# Fitting a helical minibinder to an FAD-binding oxidoreductase

The surface to be covered, on an FAD-binding oxidoreductase from Gammaproteobacteria, ran from a cluster of arginines, across a helix bearing small polar and aliphatic side chains, to loops rich in aromatic rings. A minibinder of 63 residues lay across it with two helices. Every structure and binding outcome here was predicted by computer, and none was measured.

The target sequence was: MIRGLVSLLWIIAFSSNAQQAKLAPFTTDGCSLFPDGTLASSEQWLHCCVQHDFDYWQGGTAKQRQRSDRELLLCVAKAGHPHIASLMLTGVRVGGHPYWYTPFRWGYGWPYPKAYAELTPAEMQLVEQRVLEIPAELLKLLEME

The starting binder was: MSDFERFLEQMRRDAEALLDIAERELEKVKDDPERAREVARNILLAARDLYDQQQDEFEELLR

Structure prediction before any mutation:
């Protein structure tokens, strides 16, 4: 009887000790998730990768990830490099799944694991707070078309 | 190369990449049954995500 009550308290304690998710500062390695490391970054498409990393850092729904991956493809192809864009799409589409424990997974700004979900208003506030910390030179890459 | 041939080439590359990741992840947990169960589930979830993306792309091709 007493051992059963202790076991229940253990389960409750685990639930009570769950930390509210904390968002790490935004970081980016550019295009580091690609199979050919020799094409990891170029001035021509660096902004495409930085914008994609910003989406991945904050996470969200599966449809938002699909849109972000398509936008990467289109951005790099628009820079005149459709073959590179195709390789990048494979890398992020396959390697960016939120349950791969990597620094480049969908939702990588949050503690692992971060499931597909619409960000809550509280989570959006944390994103907005971290955006205020982004250096001006990086913000310019995020704003490029 | 036609748009359909390009789609098939992309699909083939994606499938090969997923298999490669799955093999590496399974090797990491071959001696840990609890983690192996989690990795197997994550592989199946990743495969479903890939299928959904490929289906959306295929539907766009047919337009």
């Amino acid at each position: 009887m007493i051992r059963g009550l202790v076991s229940l308290l253990w389960i409750i304690a685990f639930s009570s000790n769950a930390q509210q998710a904390k968002l790490a500062p935004f970081t980016t390695d550019g295009c580091s998730l690609f199979p050919d490391g020799t094409l990891a970054s170029s001035e021509q498409w660096l902004h495409c990768c930085v914008q994609h990393d910003f989406d991945y850092w904050q996470g969200g729904t599966a449809k938002q990830r699909q849109r972000s991956d398509r936008e990467l493809l289109l951005c790099v192809a628009k820079a005149g490099h459709p073959h590179i864009a195709s390789l990048m799409l494979t890398g992020v589409r396959v390697g960016g799944h939120p349950y791969w424990y990597t620094p480049f997974r969908w939702g990588y700004g949050w503690p692992y694991p971060k499931a597909y979900a619409e960000l809550t208003p509280a989570e959006m506030q944390l994103v907005e707070q971290r955006v205020l910390e982004i250096p001006a030179e990086l913000l310019k890459l995020l704003e490029m078309e | 190369m036609s748009d359909f041939e390009r789609f098939l080439e992309q699909m083939r590359r994606d499938a090969e990449a997923l298999l490669d990741i799955a093999e590496r992840e399974l090797e990491k947990v071959k001696d840990d049954p609890e983690r192996a169960r989690e990795v197997a589930r994550n592989i199946l979830l990743a495969a479903r995500d890939l299928y959904d993306q490929q289906q959306d792309e295929f539907e766009e091709l047919l337009r």

Each mutant was made from, and compared with, the best design so far, which we will call the template. Residues numbered up to 60 below are the binder's, and all higher numbers are the target's.

## 1. Arg13Thr + Asn42Phe + Gln53Thr

In the starting binder, Arg13 hydrogen-bonded to the target's Ser86, Asn42 to the backbone of Tyr99, and Gln53 to Arg93. With all three replaced, predicted affinity was about the same, and the template stayed. Those bonds disappeared, but each new side chain still touched the target, which suggests that these polar links were not essential.

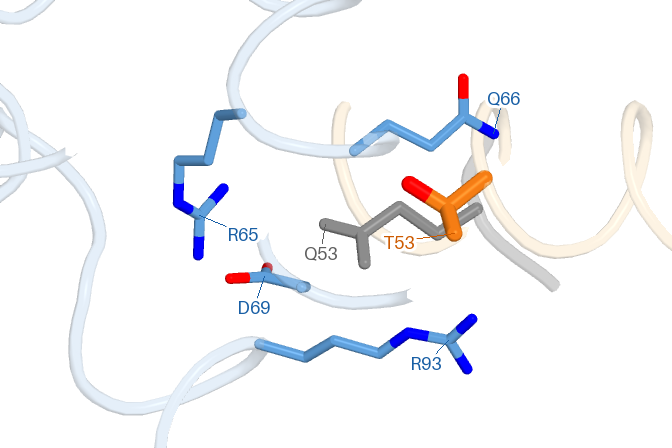
Gln53Thr is shown with the old side chain in gray, the new in orange, and target residues Arg65, Gln66, Asp69 and Arg93 in blue. Dashes in these pictures mark polar contacts in a single prediction; the text counts only contacts that most of the models share.

## 2. Ala46Leu + Glu57Arg + Glu60Asp

On the binder's second helix, Ala46 nestled against His97 and Trp100, while Glu57 and Glu60 formed salt bridges with Arg93 and Arg70, respectively. The mutant was a far poorer predicted binder and could not be placed reliably on the target. Leucine may have crowded the loop, or the new arginine may have repelled the target's own.

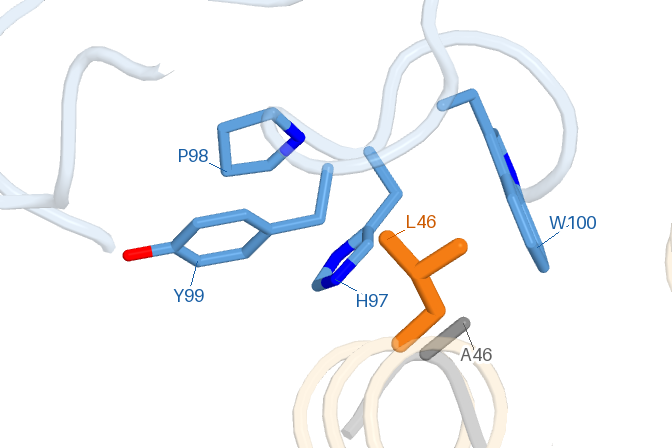
Ala46Leu is overlaid on the template's pose beside target residues His97, Tyr99 and Trp100.

## 3. Ala46Arg

Here the only change was to the alanine whose methyl group met His97 and Trp100. The predicted loss was large, and no dependable binding arrangement emerged. Position 46 alone could therefore undo the modelled interface, probably because the helix lay too close to the loop to admit a long side chain.

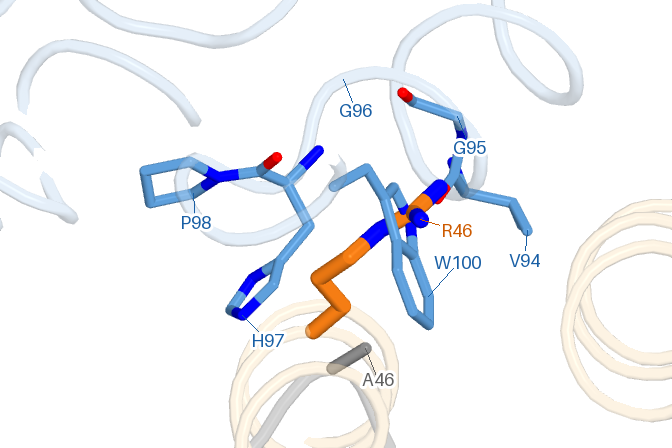
Ala46Arg is overlaid on the template's pose near target residues Val94, His97 and Trp100.

## 4. Ile21Leu

Ile21, on the first helix, rested against Val94 and Trp100. Exchanging it for its isomer gave a better predicted binder, which became the template. Leucine kept the same partners, and the binder's Asn42 now reached Trp100 as well. Leucine branches farther from the backbone and generally suits helices better, so it may have settled more comfortably into this hydrophobic patch.

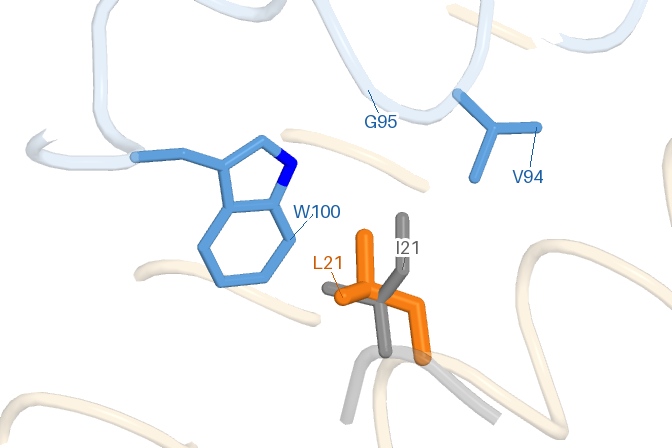
Ile21Leu is shown with target residues Val94, Gly95 and Trp100.

## 5. Leu21Ile + Glu60Val

This mutant restored isoleucine beside Val94 and Trp100 and removed the glutamate that paired with Arg70. Predicted affinity was lower. Val60 found no lasting partner, Asn42 lost touch with Trp100, and the binder's Gln10 let go of Leu89 and the Ser86 backbone. Undoing the previous substitution could explain the decline, so the cost of the missing salt bridge remained uncertain.

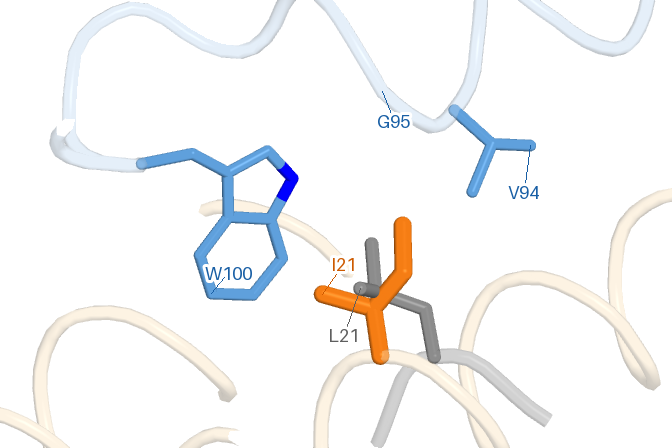
Leu21Ile is shown with target residues Val94, Gly95 and Trp100.

## 6. Asn42Leu + Leu45Ala + Gln53His

Asn42 and Leu45 both contacted Tyr99, and Gln53 lay against Gln66 and Arg93. Substituting them left predicted affinity essentially level, so the template was kept. Leu42 and His53 retained their neighbors without the hydrogen bonds, and Ala45 touched His97. Elsewhere, Asp49 gained a salt bridge with Arg65 while Ala17 and Ala46 lost some packing, and these shifts may have offset one another.

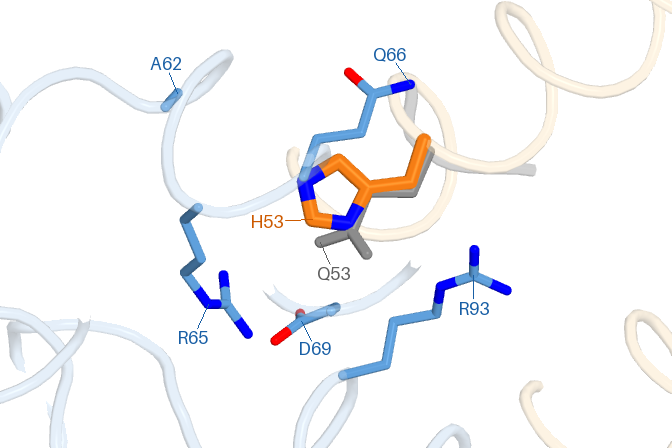
Gln53His is shown among target residues Arg65, Gln66, Asp69 and Arg93.

## 7. Glu25Leu + Leu45Asn + Asp49Glu

Glu25 only grazed Trp100, Leu45 leaned on Tyr99, and Asp49 hydrogen-bonded to His97 and Tyr116. The combination brought a predicted gain, and all three substitutions were carried forward. Leu25 now lay against Trp100, and the longer Glu49 bridged to Arg65 while keeping the hydrogen bonds. Together these plausibly outweighed the losses at Tyr99, where Asn45 made no contact and Asn42 gave up its bond.

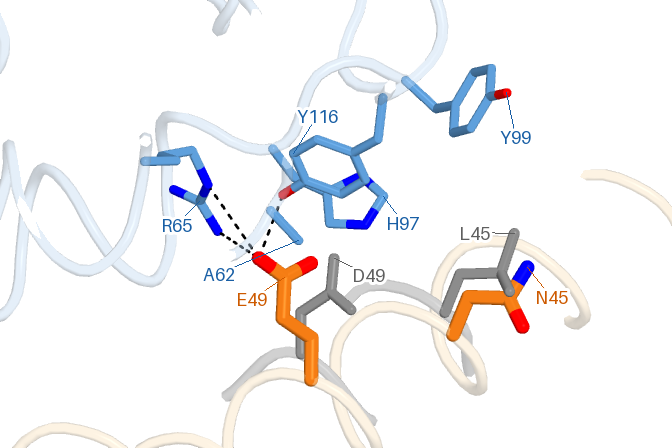
Asp49Glu and Leu45Asn are shown with target residues Arg65, His97, Tyr99 and Tyr116.

## 8. Leu25Lys + Gln53Tyr + Glu57Gln

In the new template, Leu25 covered Trp100, Gln53 touched Gln66, and Glu57 paired with Arg93. Predicted affinity came out much lower. Lys25 still met Trp100, Tyr53 spread across Gln66, Leu89 and Arg93, and Gln57 hydrogen-bonded to Arg70. Arg93, however, lost its salt bridges to positions 57 and 14. Leaving that charge unpaired may have hurt, as may placing a charge beside the tryptophan.

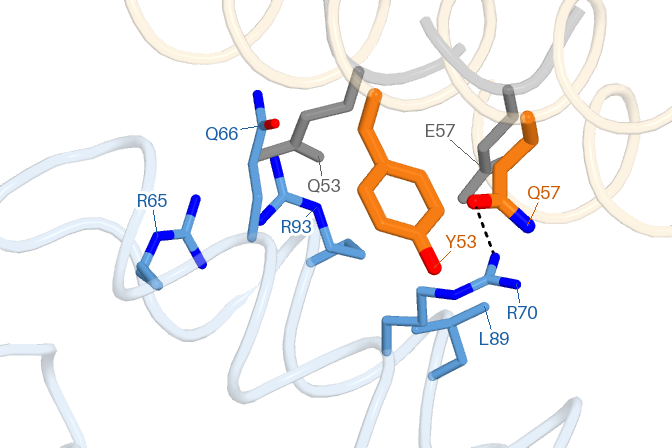
Gln53Tyr and Glu57Gln are shown with target residues Gln66, Arg70, Leu89 and Arg93.

## 9. Asp14Glu + Leu44Tyr + Glu57Asp

Asp14 and Glu57 shared Arg93, with Asp14 also hydrogen-bonding to Thr90, whereas Leu44 had no consistent target contact. This mutant was a better predicted binder and took over as the template. Glu14 kept the salt bridge without the Thr90 bond, Tyr44 stayed off the target, and Asp57 engaged both Arg70 and Arg93. That broader charge pairing was a plausible cause, though no substitution was tested alone.

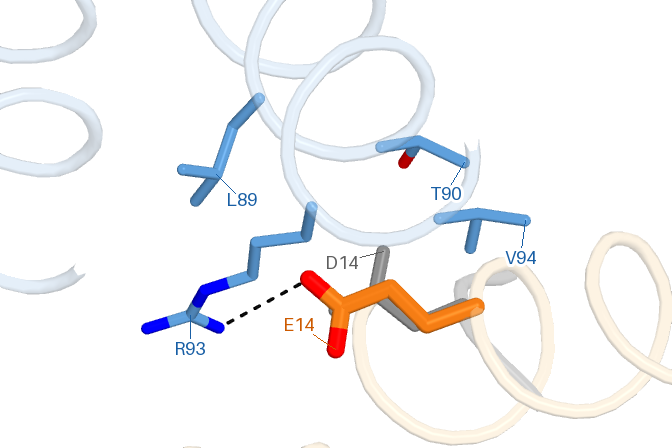
Asp14Glu is shown with target residues Thr90, Arg93 and Val94.

## 10. Leu25Gln

The leucine lying against Trp100 was exchanged for a polar, uncharged side chain of similar size. A large predicted loss followed. Gln25 still touched the ring, Glu14 picked up Val94, and Arg13 slipped off Thr90, so the contacts hardly explained so steep a drop. Presumably an amide, which is costly to strip of water, made a poorer cover for the indole than a hydrocarbon did.

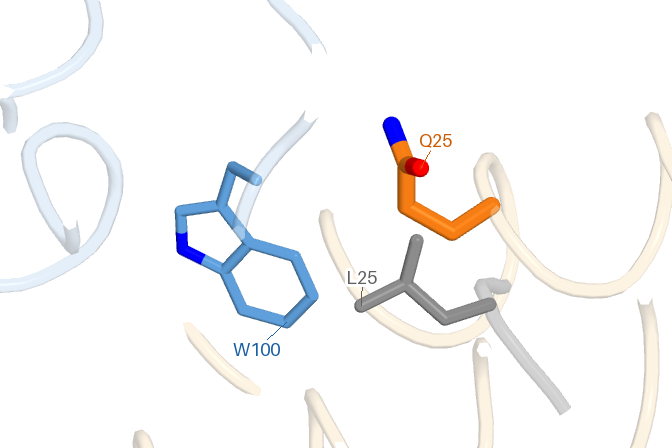
Leu25Gln is shown beside the target's Trp100.

## 11. Glu49Trp + Gln55Arg

Glu49 held a salt bridge with Arg65 and hydrogen bonds with His97 and Tyr116, while Gln55 had no regular partner. Predicted affinity was higher, and both substitutions entered the template. Trp49 traded that polar network for packing against Arg65, Gln66, Arg93 and Tyr116. New hydrogen bonds also joined the Asn42 backbone to His97, and Gln53 to Gln66. An indole stacks well against arginines, making tryptophan the likelier contributor, although Arg55 could have helped without touching the target.

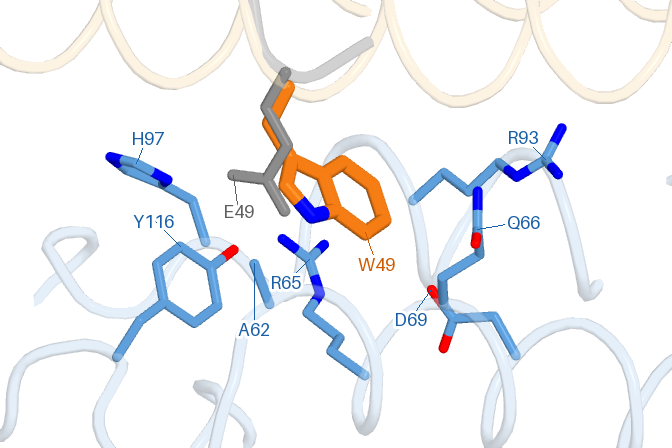
Glu49Trp is shown among target residues Arg65, Gln66, Arg93 and Tyr116.

## 12. Glu14Leu + Ala17Tyr + Leu21Phe

Along the first helix, Glu14 paired with Arg93, Ala17 sat against Val94, and Leu21 met Trp100. Replacing them produced a much poorer predicted binder with no trustworthy placement. The aromatic rings may have been too bulky for this closely fitted face, and leucine could not have kept the salt bridge.

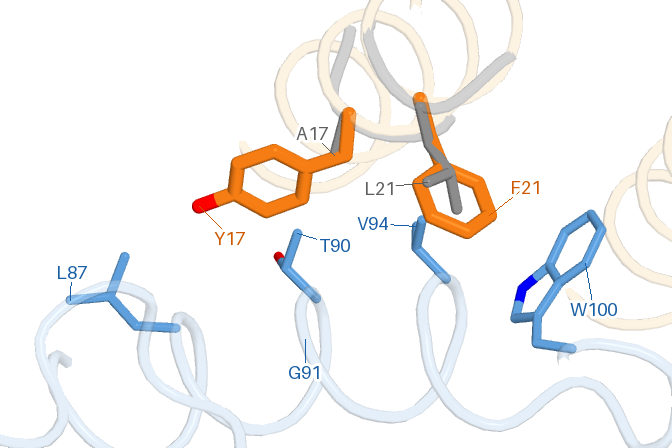
Leu21Phe and Ala17Tyr are overlaid on the template's pose near target residues Thr90, Val94 and Trp100.

## 13. Glu14Phe + Gln53Ser + Asp56Tyr

Glu14 contacted Thr90 and Arg93, and both Gln53 and Asp56 hydrogen-bonded to Gln66. Predicted affinity was far lower, and the binder's position was left unresolved. As in the previous mutant, a hydrophobic residue had displaced the acid at 14, hinting that its charge mattered, but the other substitutions could have shared the blame.

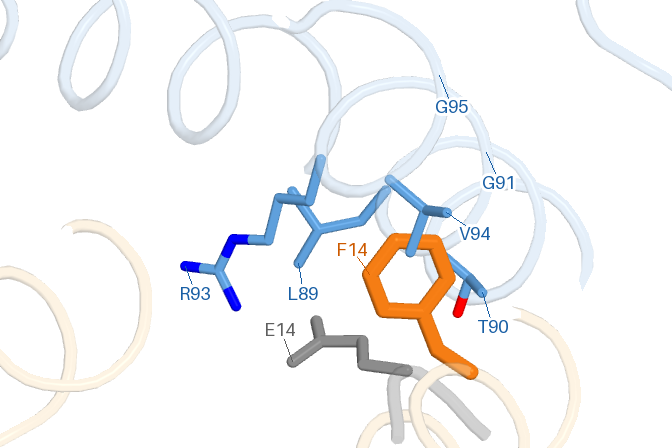
Glu14Phe is overlaid on the template's pose near target residues Thr90, Arg93 and Val94.

## 14. Leu25Lys + Asp57Asn + Glu60Asp

Leu25 lay on Trp100, Asp57 bridged Arg70 and Arg93, and Glu60 paired with Arg70. The result was a heavy predicted loss, with no convincing complex to inspect. Like mutant 8, this one put lysine at 25 and neutralized 57, and either change could have been responsible, perhaps aggravated by the shorter acid at 60.

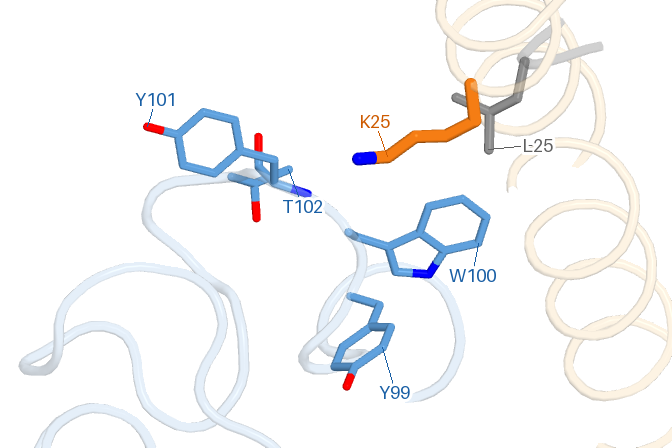
Leu25Lys is shown with target residues Tyr99, Trp100 and Tyr101.

## 15. Glu14Asp + Leu21Ile + Asp57Glu

Three positions returned to their starting residues: Glu14 beside Thr90 and Arg93, Leu21 beside Trp100, and Asp57 between Arg70 and Arg93. The mutant was a poorer predicted binder. Asp14 regained its Thr90 bond and Ile21 touched Val94 and Trp100, but Glu57 paired only with Arg93. Because no charge changed, side-chain length and branching probably made the difference.

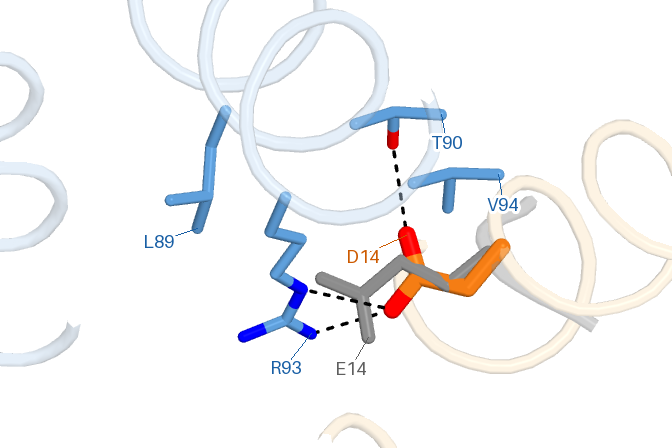
Glu14Asp is shown with target residues Thr90, Arg93 and Val94.

## 16. Arg13Tyr + Ala46Lys + Gln53Asn

Arg13 hydrogen-bonded to Ser86 and Thr90, Ala46 fitted against His97 and Trp100, and Gln53 bonded to Gln66. Predicted affinity was sharply lower, and no reliable pose was found. Crowding by Lys46 was the leading suspect, since arginine alone had done similar damage there, whereas positions 13 and 53 had tolerated some change.

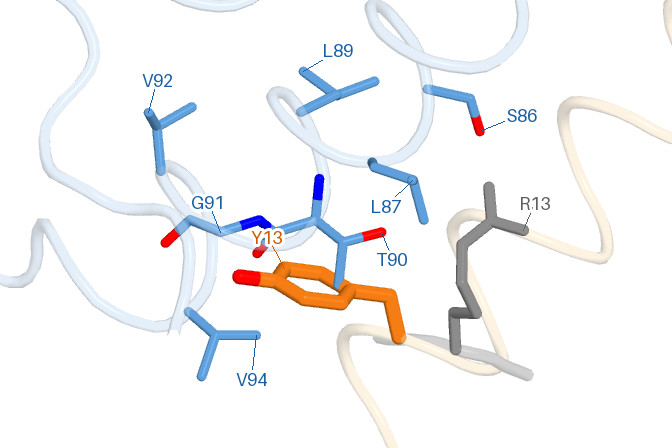
Arg13Tyr is overlaid on the template's pose near target residues Ser86, Leu87 and Thr90.

## What the predictions favored

The best design was mutant 11, a far better predicted binder than the start, with a confidently modelled interface. It carried Asp14Glu + Ile21Leu + Glu25Leu + Leu44Tyr + Leu45Asn + Asp49Trp + Gln55Arg + Glu57Asp.

Its sequence was: MSDFERFLEQMRREAEALLDLAERLLEKVKDDPERAREVARNIYNAARWLYDQQRDDFEELLR

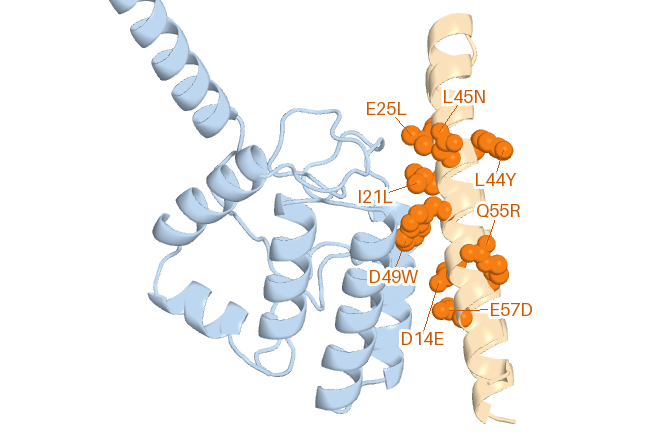
The whole final complex is shown with the target in pale blue, the binder in pale orange, and side chains that differ from the start as orange spheres.

Around the target's Val94 and Trp100, the predictions favored a closely fitted aliphatic face, with leucines at binder positions 21 and 25 and a small alanine at 46, each supported by a single substitution. Ala17, Leu18 and Ile43 completed that face. Toward Arg70 and Arg93, they favored acids at 14, 57 and 60, and beside Arg65 and Tyr116 a tryptophan at 49, although this evidence came from combined substitutions. Polar residues at 10, 13, 53 and 56 supplied hydrogen bonds, of which the early ones at 13 and 53 appeared dispensable. The changes to avoid were a long side chain at 46, a polar one at 25 and, less certainly, aromatic bulk at 17 and 21 or the loss of negative charge at 14 and 57.